# Substitutions in a minibinder against the transferase Npt

A tryptophan on a loop offers the largest side chain at this site, which also holds acidic, basic and other hydrophobic residues. The target is Npt, a 4'-phosphopantetheinyl transferase from Nocardia iowensis, and the binder is a 63-residue miniprotein.

Target sequence: MIETILPAGVESAELLEYPEDLKAHPAEEHLIAKSVEKRRRDFIGARHCARLALAELGEPPVAIGKGERGAPIWPRGVVGSLTHCDGYRAAAVAHKMRFRSIGIDAEPHATLPEGVLDSVSLPPEREWLKTTDSALHLDRLLFCAKEATYKAWWPLTARWLGFEEAHITFEIEDGSADSGNGTFHSELLVPGQTNDGGTPLLSFDGRWLIADGFILTAIAYA

Starting binder: MEKIFTKEDKEKIEFYLKKLRSIGLDEFDIVDVEKMSDKELRELVKTLKETFPEYLPGFKVEV

Co-folded model of the target and the binder:
């Protein structure tokens, strides 16, 4: 699924079923020593996907640590992103020469909890939701796109990005009652100076997919 | 007087816990909302509102 919303040069892996007997890398065990079983499975599953994706990139199956704000620590010269939700986990990785950052998010294809939409959306985003005739849970898609935006933003800035500080617009290329795909644009409403010496961030372009009961969003920023 | 947490309340709590975990607050890695009593959930919601308000815009779960 996720490979269809990622550009060439980004390697990915995903698991819909959780294989029995998955284990953390030995050097990762200390990060989850006190975690409850659900959190252990989320951590182990996503990093298993990361190692599968790293292999496609030509990288060895290394331990993936936690940096500031829980950001995964990738091998030198690699950028990437991890995601999980109930019944789904994935990773995407690329060479830093090709992409400055990657952000991915996965959500269940279900409406947001009551009251959450107002706290994660801007007035024009709510207007789009009201006026768009679709059976898809576009409110959850909006949240999913904002999460991918934050994940792409954080490694380049080490600064918070509030939900109100990105304006997401969508194109629906294909859609039915329970599946769809398209693009999104994230306009960043705050200064986008970066820590990598590159051009300041003004916006991201991403793709979305709704399939098999999941919402996926992806940004690969070059 | 005593809050009884609905399925919707727990979904909101878990929604924001996912956000906190994504920014590295791993003290919430030991939290399983589905296994917590209403008393434990009240204490969790109080902690979230008092300690992390800047990370939880619009968090409105009553206790």
């Amino acid at each position: 699924m996720i490979e269809t919303i990622l550009p060439a040069g980004v390697e990915s892996a995903e698991l819909l079923e959780y294989p029995e007997d998955l284990k953390a890398h030995p050097a990762e065990e200390h990060l989850i020593a006190k975690s409850v079983e659900k959190r252990r499975r989320d951590f182990i599953g996503a990093r298993h996907c990361a190692r599968l994706a790293l292999a496609e990139l030509g990288e060895p199956p290394v331990a993936i640590g936690k940096g500031e704000r829980g950001a995964p620590i990738w091998p030198r010269g690699v950028v990437g992103s991890l995601t999980h939700c109930d019944g789904y986990r994935a990773a995407a990785v690329a060479h830093k020469m090709r992409f400055r950052s990657i952000g991915i998010d996965a959500e269940p294809h279900a409406t947001l909890p009551e009251g959450v939409l107002d706290s994660v959306s801007l007035p024009p985003e709510r207007e789009w939701l009201k006026t768009t005739d679709s059976a898809l849970h576009l409110d959850r898609l909006l949240f999913c796109a904002k999460e991918a935006t934050y994940k792409a933003w954080w490694p380049l800035t080490a600064r918070w990005l509030g939900f109100e500080e990105a304006h997401i617009t969508f194109e629906i290329e294909d859609g039915s009652a329970d599946s769809g795909n398209g693009t999104f644009h994230s306009e960043l409403l705050v200064p986008g100076q970066t820590n990598d010496g590159g051009t300041p961030l003004l916006s991201f372009d991403g793709r979305w997919l709704i399939a098999d009961g999941f919402i996926l969003t992806a940004i690969a920023y070059a | 007087m005593e809050k009884i947490f609905t399925k919707e309340d727990k979904e909101k709590i878990e929604f924001y816990l996912k956000k906190l975990r994504s920014i590295g607050l791993d003290e919430f890695d030991i939290v399983d909302v589905e296994k917590m009593s209403d008393k434990e959930l009240r204490e969790l919601v109080k902690t979230l509102k008092e300690t992390f308000p800047e990370y939880l815009p619009g968090f409105k779960v009553e206790v």

Every structure and outcome here comes from computation, and none from an assay. Each round makes substitutions in the running best, initially the starting binder, which cannot be placed on the target with confidence.

## Round 1: Lys19→Gln

Lys19, in the binder's first helix, has no assignable contacts. What happens when neutral glutamine replaces it?

Predicted affinity falls, and the substitution is dropped. With no reliable pose, the cause is unknown.

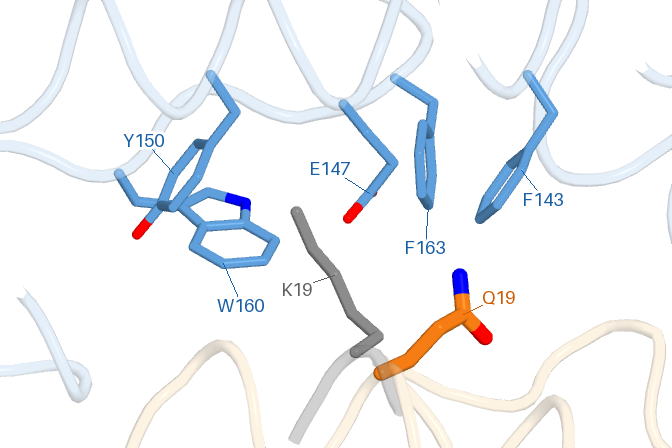
Lys19→Gln, with the old side chain gray, the new one orange, and target residues including Glu147, Trp160 and Phe163 blue. These views use one predicted model apiece and draw its polar contacts as dashes; the text goes by what most predictions agree on, which may be fewer bonds.

## Round 2: Leu17→Met

Does it matter if branched Leu17, in the same helix, becomes a flexible methionine?

Predicted affinity hardly moves, so leucine stays. Both side chains are hydrophobic and similar in size, which may explain the indifference.

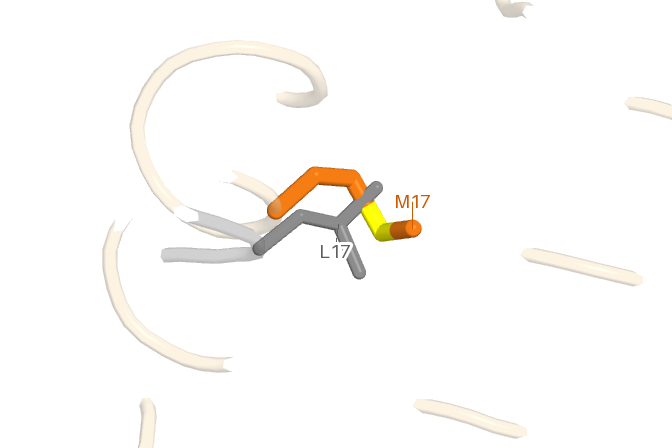
Leu17→Met, with no target residue near enough to draw.

## Round 3: Lys12→Trp, Asp29→Lys, Tyr55→Phe

What comes of a bulky ring at helix position 12, a reversed charge at loop position 29 and a lost hydroxyl at loop position 55?

The variant underperforms in silico and is discarded. Its placement is uncertain, and no single substitution can be blamed.

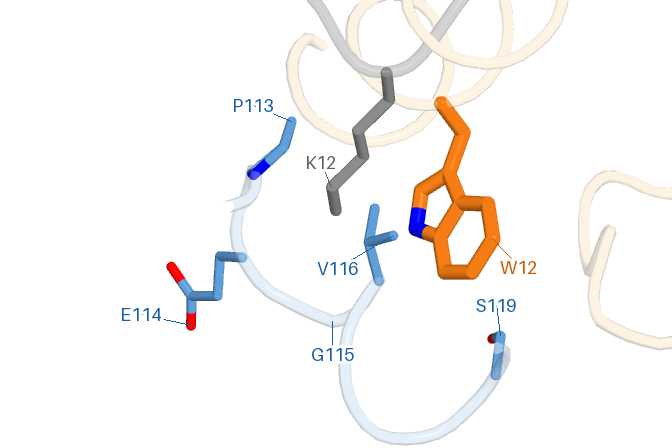
Lys12→Trp beside target Pro113, Glu114 and Val116.

## Round 4: Glu11→Val, Tyr16→Leu, Gly24→Tyr

Two helix residues turn aliphatic, and a flexible loop glycine gains a ring. How does the design respond?

Its predicted affinity falls, and none is kept. Valine is a poor helix former and tyrosine restricts a loop, but no trustworthy pose supports either explanation.

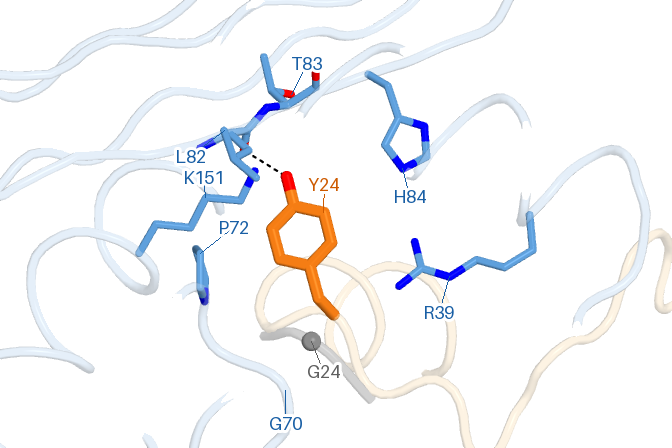
Gly24→Tyr near target Arg39, Gly70 and His84, with the old binder laid onto the new pose.

## Round 5: Lys19→Gln, Leu56→Met

How does glutamine at helix position 19 fare alongside methionine at loop position 56?

The pair ties with the running best and is set aside. Compared with round 1, methionine may offset the glutamine's cost, though no contacts show how.

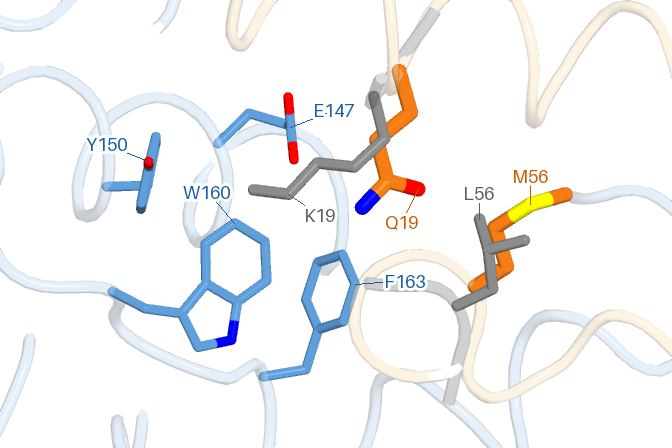
Lys19→Gln and Leu56→Met with target Glu147, Tyr150, Trp160 and Phe163.

## Round 6: Lys7→Ala, Glu62→Lys

The first helix loses a positive charge, while a loop glutamate near the chain's end turns positive. Does the redistribution register?

Predicted affinity is about the same and the pose stays unresolved, so neither is retained.

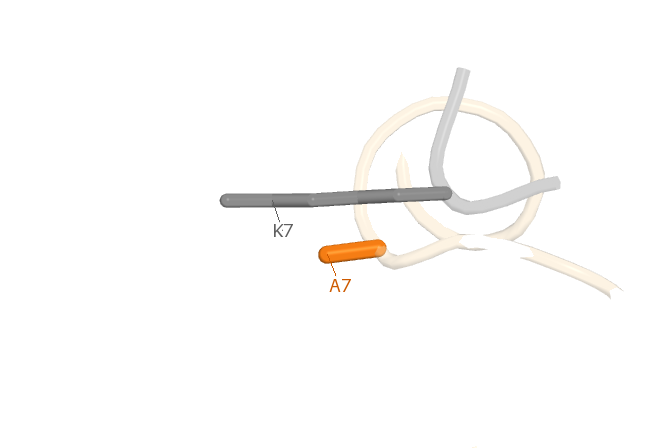
Lys7→Ala, with no target residue within drawing distance.

## Round 7: Glu11→Phe

What if the helix trades acidic Glu11 for a hydrophobic ring?

This design underperforms in silico, and glutamate remains. No dependable contacts explain the loss, but added hydrophobic surface is evidently not enough in itself.

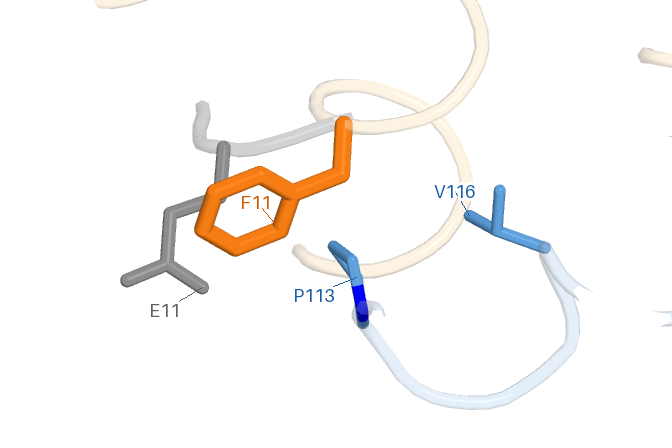
Glu11→Phe near target Pro113 and Val116.

## Round 8: Tyr55→Trp

What does a larger aromatic side chain do at loop position 55?

It leaves predicted affinity essentially level and the binder's placement in doubt. Tyrosine stays.

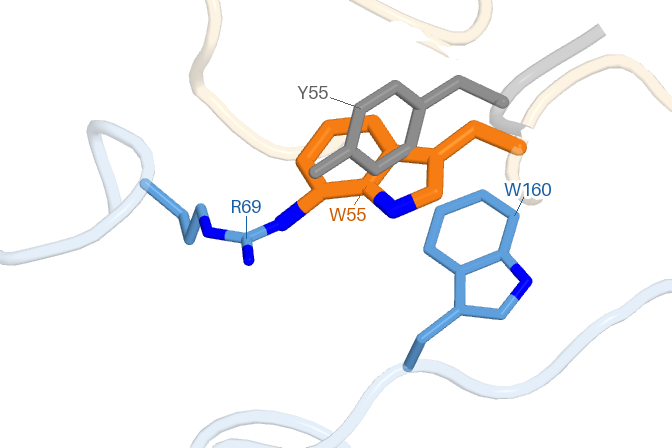
Tyr55→Trp with target Arg69 and Trp160.

## Round 9: Glu11→Gln, Ser22→Glu, Pro57→Ser

A negative charge moves along the helix from position 11 to 22, and a loop loses its rigid proline. What is the net effect?

There is little in silico, and the running best stands. Opposing effects could be hidden within the trio.

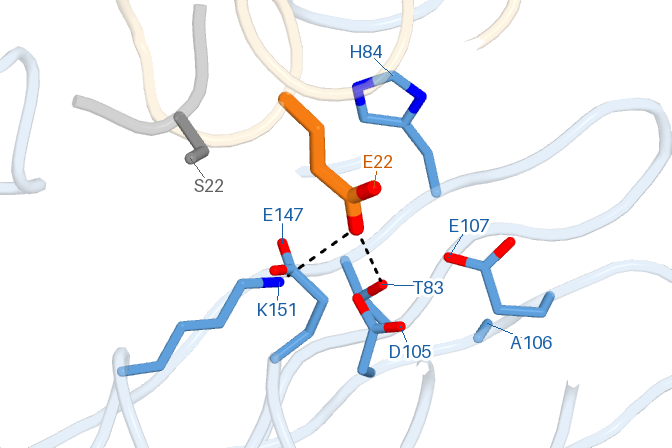
Ser22→Glu among target Asp105, Glu107, Glu147 and Lys151.

## Round 10: Asp29→Asn

Asparagine keeps the shape of loop residue Asp29 but removes its charge. Does that matter?

Predicted affinity holds steady, still without a settled pose, and the substitution is not adopted.

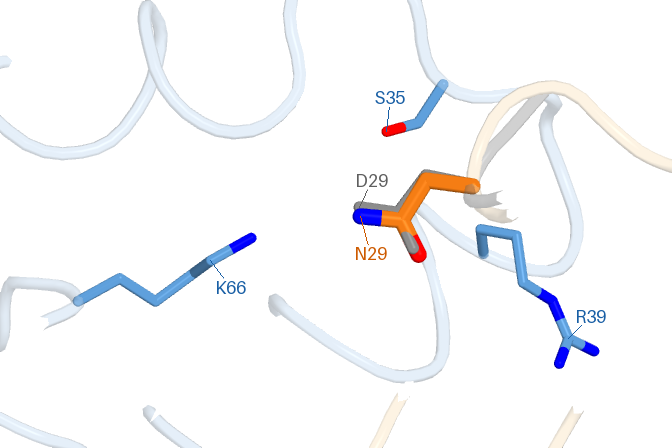
Asp29→Asn beside target Ser35, Arg39 and Lys66.

## Round 11: Glu11→Tyr, Glu54→Ser

What follows when two acids, one in the helix and one in a loop, give way to hydroxyl-bearing residues?

The result is a computed draw, so both glutamates stay. Lessening the negative charge this way does not define a pose.

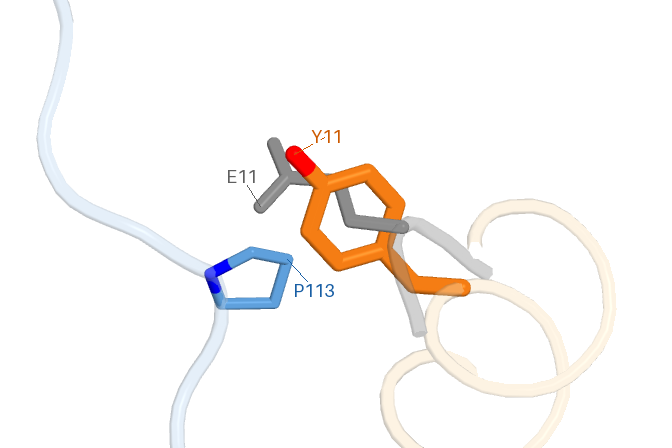
Glu11→Tyr near target Pro113.

## Round 12: Lys12→Trp, Lys18→Phe, Tyr55→Val

Two helix lysines become aromatic, while loop position 55 loses its ring. Where does that leave the design?

It underperforms the running best in silico and is rejected. Tryptophan at 12 also appears in round 3, but neither round isolates it.

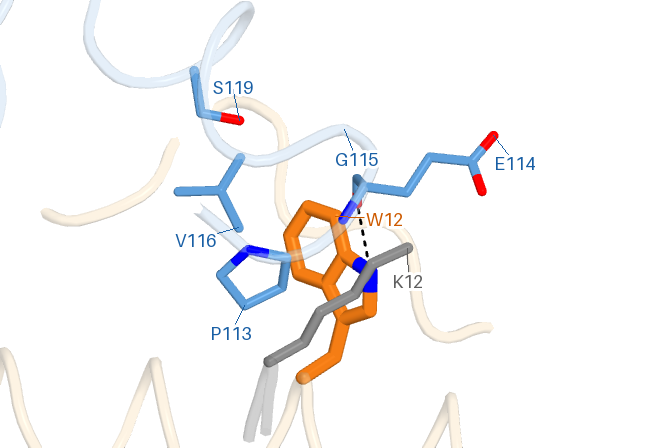
Lys12→Trp with target Pro113, Val116 and Ser119.

## Round 13: Lys19→Phe

Lys19 still has no assignable partners. What happens with phenylalanine at this helix position?

Predicted affinity rises, and the variant becomes the running best. A credible pose emerges, with Phe19 resting against target Glu147, Trp160 and Phe163. The ring probably suits the two aromatic neighbours better than lysine or glutamine does, helping to seat the helix.

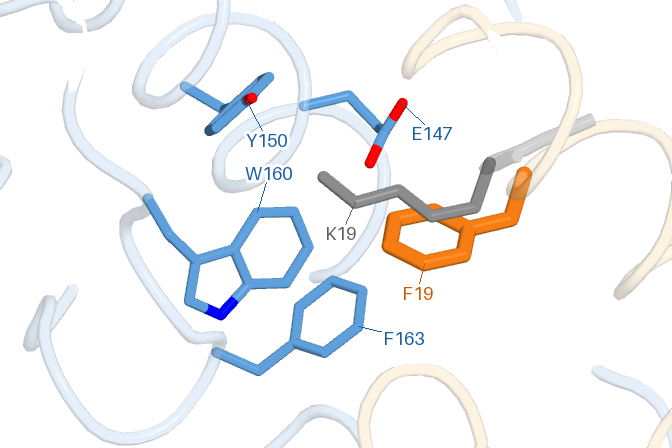
Lys19→Phe among target Glu147, Tyr150, Trp160 and Phe163.

## Round 14: Tyr16→Met, Phe19→Ile, Gly24→Asp

In the helix, Tyr16 touches target Val116 and hydrogen-bonds to Ser119, while Phe19 meets target Glu147, Trp160 and Phe163. Binder loop residue Gly24 shares a backbone hydrogen bond with target Arg69. What does replacing all three do?

Predicted affinity falls, so the round 13 design stays. The pose becomes uncertain again. Losing two rings may loosen the packing, or aspartate may distort the loop, but these effects cannot be separated.

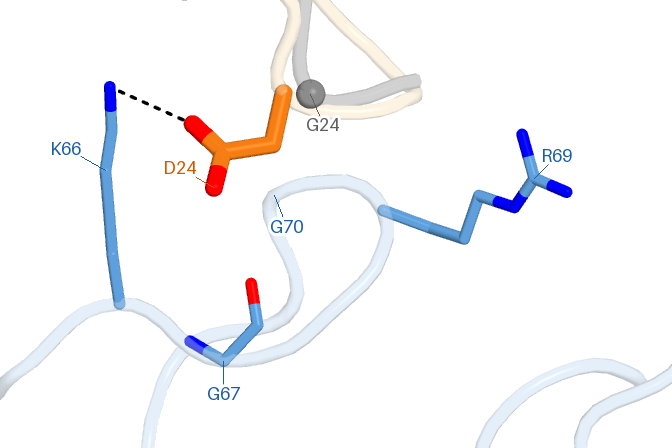
Gly24→Asp near target Lys66, Arg69 and Gly70.

## Round 15: Asp29→Asn, Ile30→Ala

Binder loop residue Asp29 lies against target Ser35 and Arg39, hydrogen-bonds backbone to backbone with Val36 and forms a salt bridge with Lys66. Its neighbour Ile30 leans on target Lys34. What comes of neutralizing one and trimming the other?

The pair outperforms the running best in silico, and both are carried forward. Asn29 keeps everything except the salt bridge, while Ala30 only grazes target Lys34 and Val36. Binder Lys18 shifts its hydrogen bond from the target backbone at Ala106 to that at His84.

The salt bridge appears dispensable, but the contacts do not explain the gain. Asp29→Asn alone makes no difference in round 10, yet that binder lacks Phe19, so alanine cannot simply take the credit.

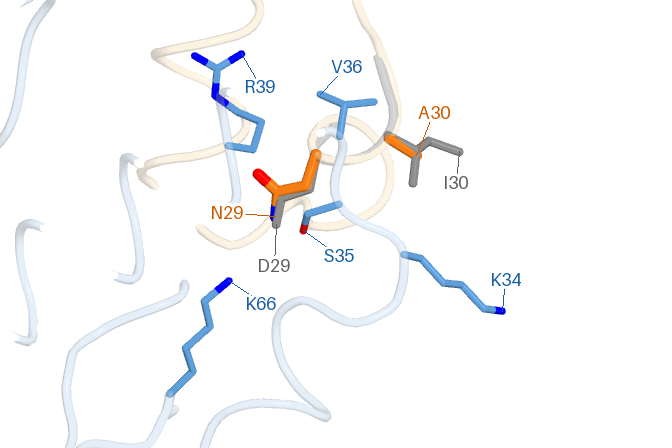
Asp29→Asn and Ile30→Ala with target Lys34, Ser35, Val36, Arg39 and Lys66.

## Round 16: Lys12→Leu, Phe19→His, Phe52→Tyr

On the helix, Lys12 touches target Pro113 and hydrogen-bonds to the backbone of Glu114, and Phe19 now rests on target Trp160 and Phe163. Binder loop residue Phe52 has no consistent partner. How do leucine, histidine and tyrosine compare?

Predicted affinity rises, and all three enter the running best. Leu12 keeps only the Pro113 contact. His19 sits against target Phe143 and Phe163 and hydrogen-bonds to Glu147, which also gains a bond from binder Ser22. Binder Lys18 returns from target His84 to Ala106 and picks up Cys85, while Gly24 loses its bond to target Arg69.

Histidine plausibly suits this mixed patch by offering a ring to the phenylalanines and a donor to the glutamate, although its contribution is not isolated.

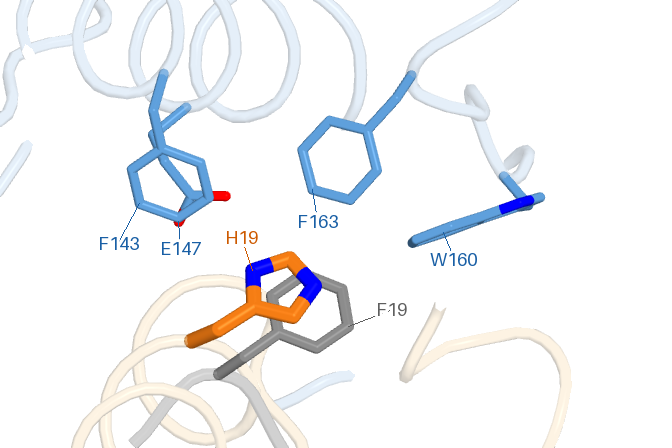
Phe19→His among target Phe143, Glu147, Trp160 and Phe163.

## Round 17: His19→Gln, Leu25→Phe, Glu62→Lys

His19 engages target Phe143, Glu147 and Phe163. In the binder's loops, Leu25 just brushes target Arg69, and Glu62 makes no lasting contact. What does changing them together bring?

Predicted affinity is roughly unchanged, and the running best is kept. Gln19 retains target Phe143 and the Glu147 bond but loses Phe163. Phe25 only skims Arg69, and Lys62 finds no steady partner.

Elsewhere, hydrogen bonds form from binder Lys18, Gly24 and Pro57 to target His84, Arg69 and Ser119, respectively. Binder Leu12, Phe15 and Lys18 lose their respective packing against target Pro113, Arg140 and Cys85. These gains and losses may cancel.

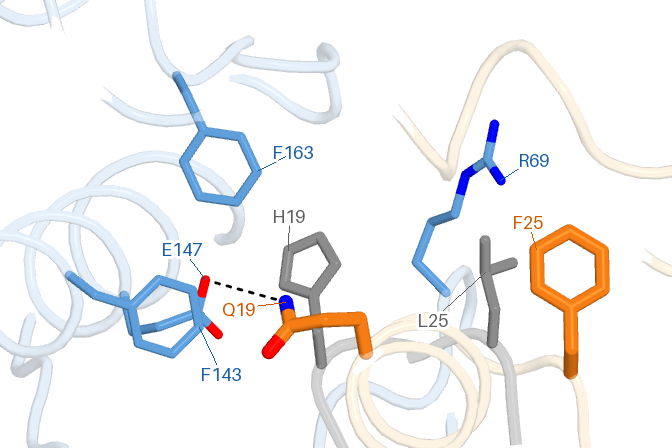
His19→Gln and Leu25→Phe with target Arg69, Phe143, Glu147 and Phe163.

## Round 18: Phe15→Trp, Gly24→Trp, Asn29→Glu

Helix residue Phe15 nestles among target Leu112, Pro113, Val116, Arg140 and Phe143. Binder Gly24 lightly touches target Arg69 and Gly70, and binder Asn29 holds target Ser35, Val36 and Arg39. What if all three grow?

Predicted affinity falls sharply, and the variant is discarded. It can no longer be placed reliably. Tryptophan may overfill the pocket around position 15 or strain the loop at 24, and glutamate may disturb the backbone pairing at 29. Any of them could be responsible.

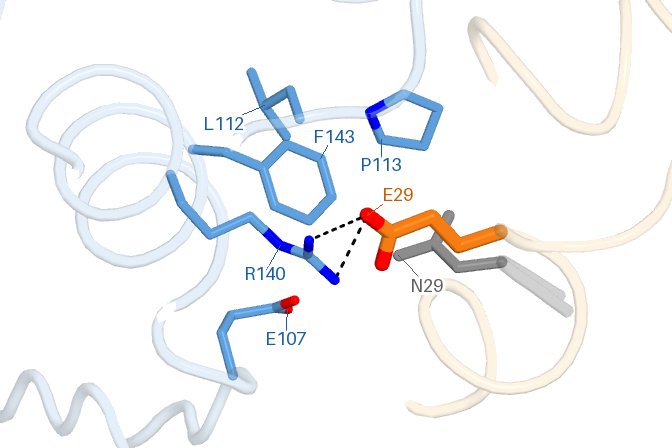
Asn29→Glu with target Glu107, Leu112, Arg140 and Phe143, the old binder laid onto the new pose.

## Round 19: His19→Gln, Glu62→Lys

His19 again starts against target Phe143, Glu147 and Phe163, and Glu62 has no regular partner. How do these substitutions fare with binder Leu25 left in place?

The design underperforms in silico by a wide margin, and neither is kept. A well-defined pose is lost too. Removing the histidine ring is the likelier cause, since position 62 makes no steady contact. Round 17 differs only by Phe25, which therefore seems to compensate, though its faint contact with target Arg69 does not explain how.

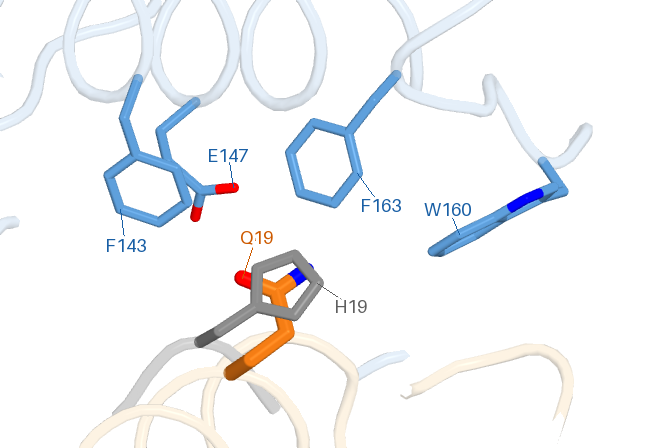
His19→Gln beside target Phe143, Glu147, Trp160 and Phe163.

## The design with Lys12→Leu, Lys19→His, Asp29→Asn, Ile30→Ala and Phe52→Tyr

The round 16 design is the best overall. It far outperforms the starting binder in silico, and its interface is predicted with moderate confidence.

Final binder: MEKIFTKEDKELIEFYLKHLRSIGLDEFNAVDVEKMSDKELRELVKTLKETYPEYLPGFKVEV

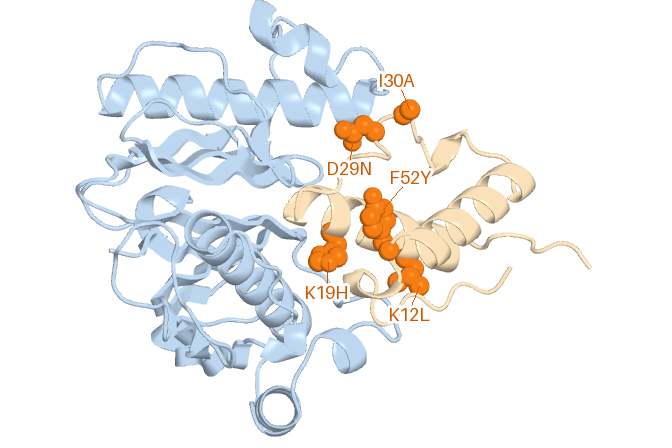
The whole final complex, with the target pale blue, the binder pale orange and side chains that differ from the start as orange spheres.

## What Npt wants from a binder

The predictions favor an interface carried by the binder's first helix. The clearest evidence is for a ring at position 19, facing target Phe143, Glu147, Trp160 and Phe163. Phenylalanine raises predicted affinity on its own, and histidine adds a hydrogen bond in the best design.

The favored model also sets hydrophobic Leu12, Phe15 and Tyr16 against the target stretch from Leu112 to Val116, and Ile23 against target Tyr150 and Trp160. Polar side chains meet the acids: binder Lys18 forms a salt bridge with target Glu107, and small Ser22 hydrogen-bonds to target Glu147. None of these positions is tested alone.

In the binder's loops, neutral Asn29 pairs with the backbone of target Val36, and acidic Asp26 meets target Lys66. Binder Tyr55 reaches target Arg69 and Trp160, while Pro57 and Gly58 lie against target Ser119.

The predictions generally disfavor giving up the ring at 19. They also argue against enlarging Phe15 or replacing Tyr16 or Gly24, though those warnings rest on combined substitutions.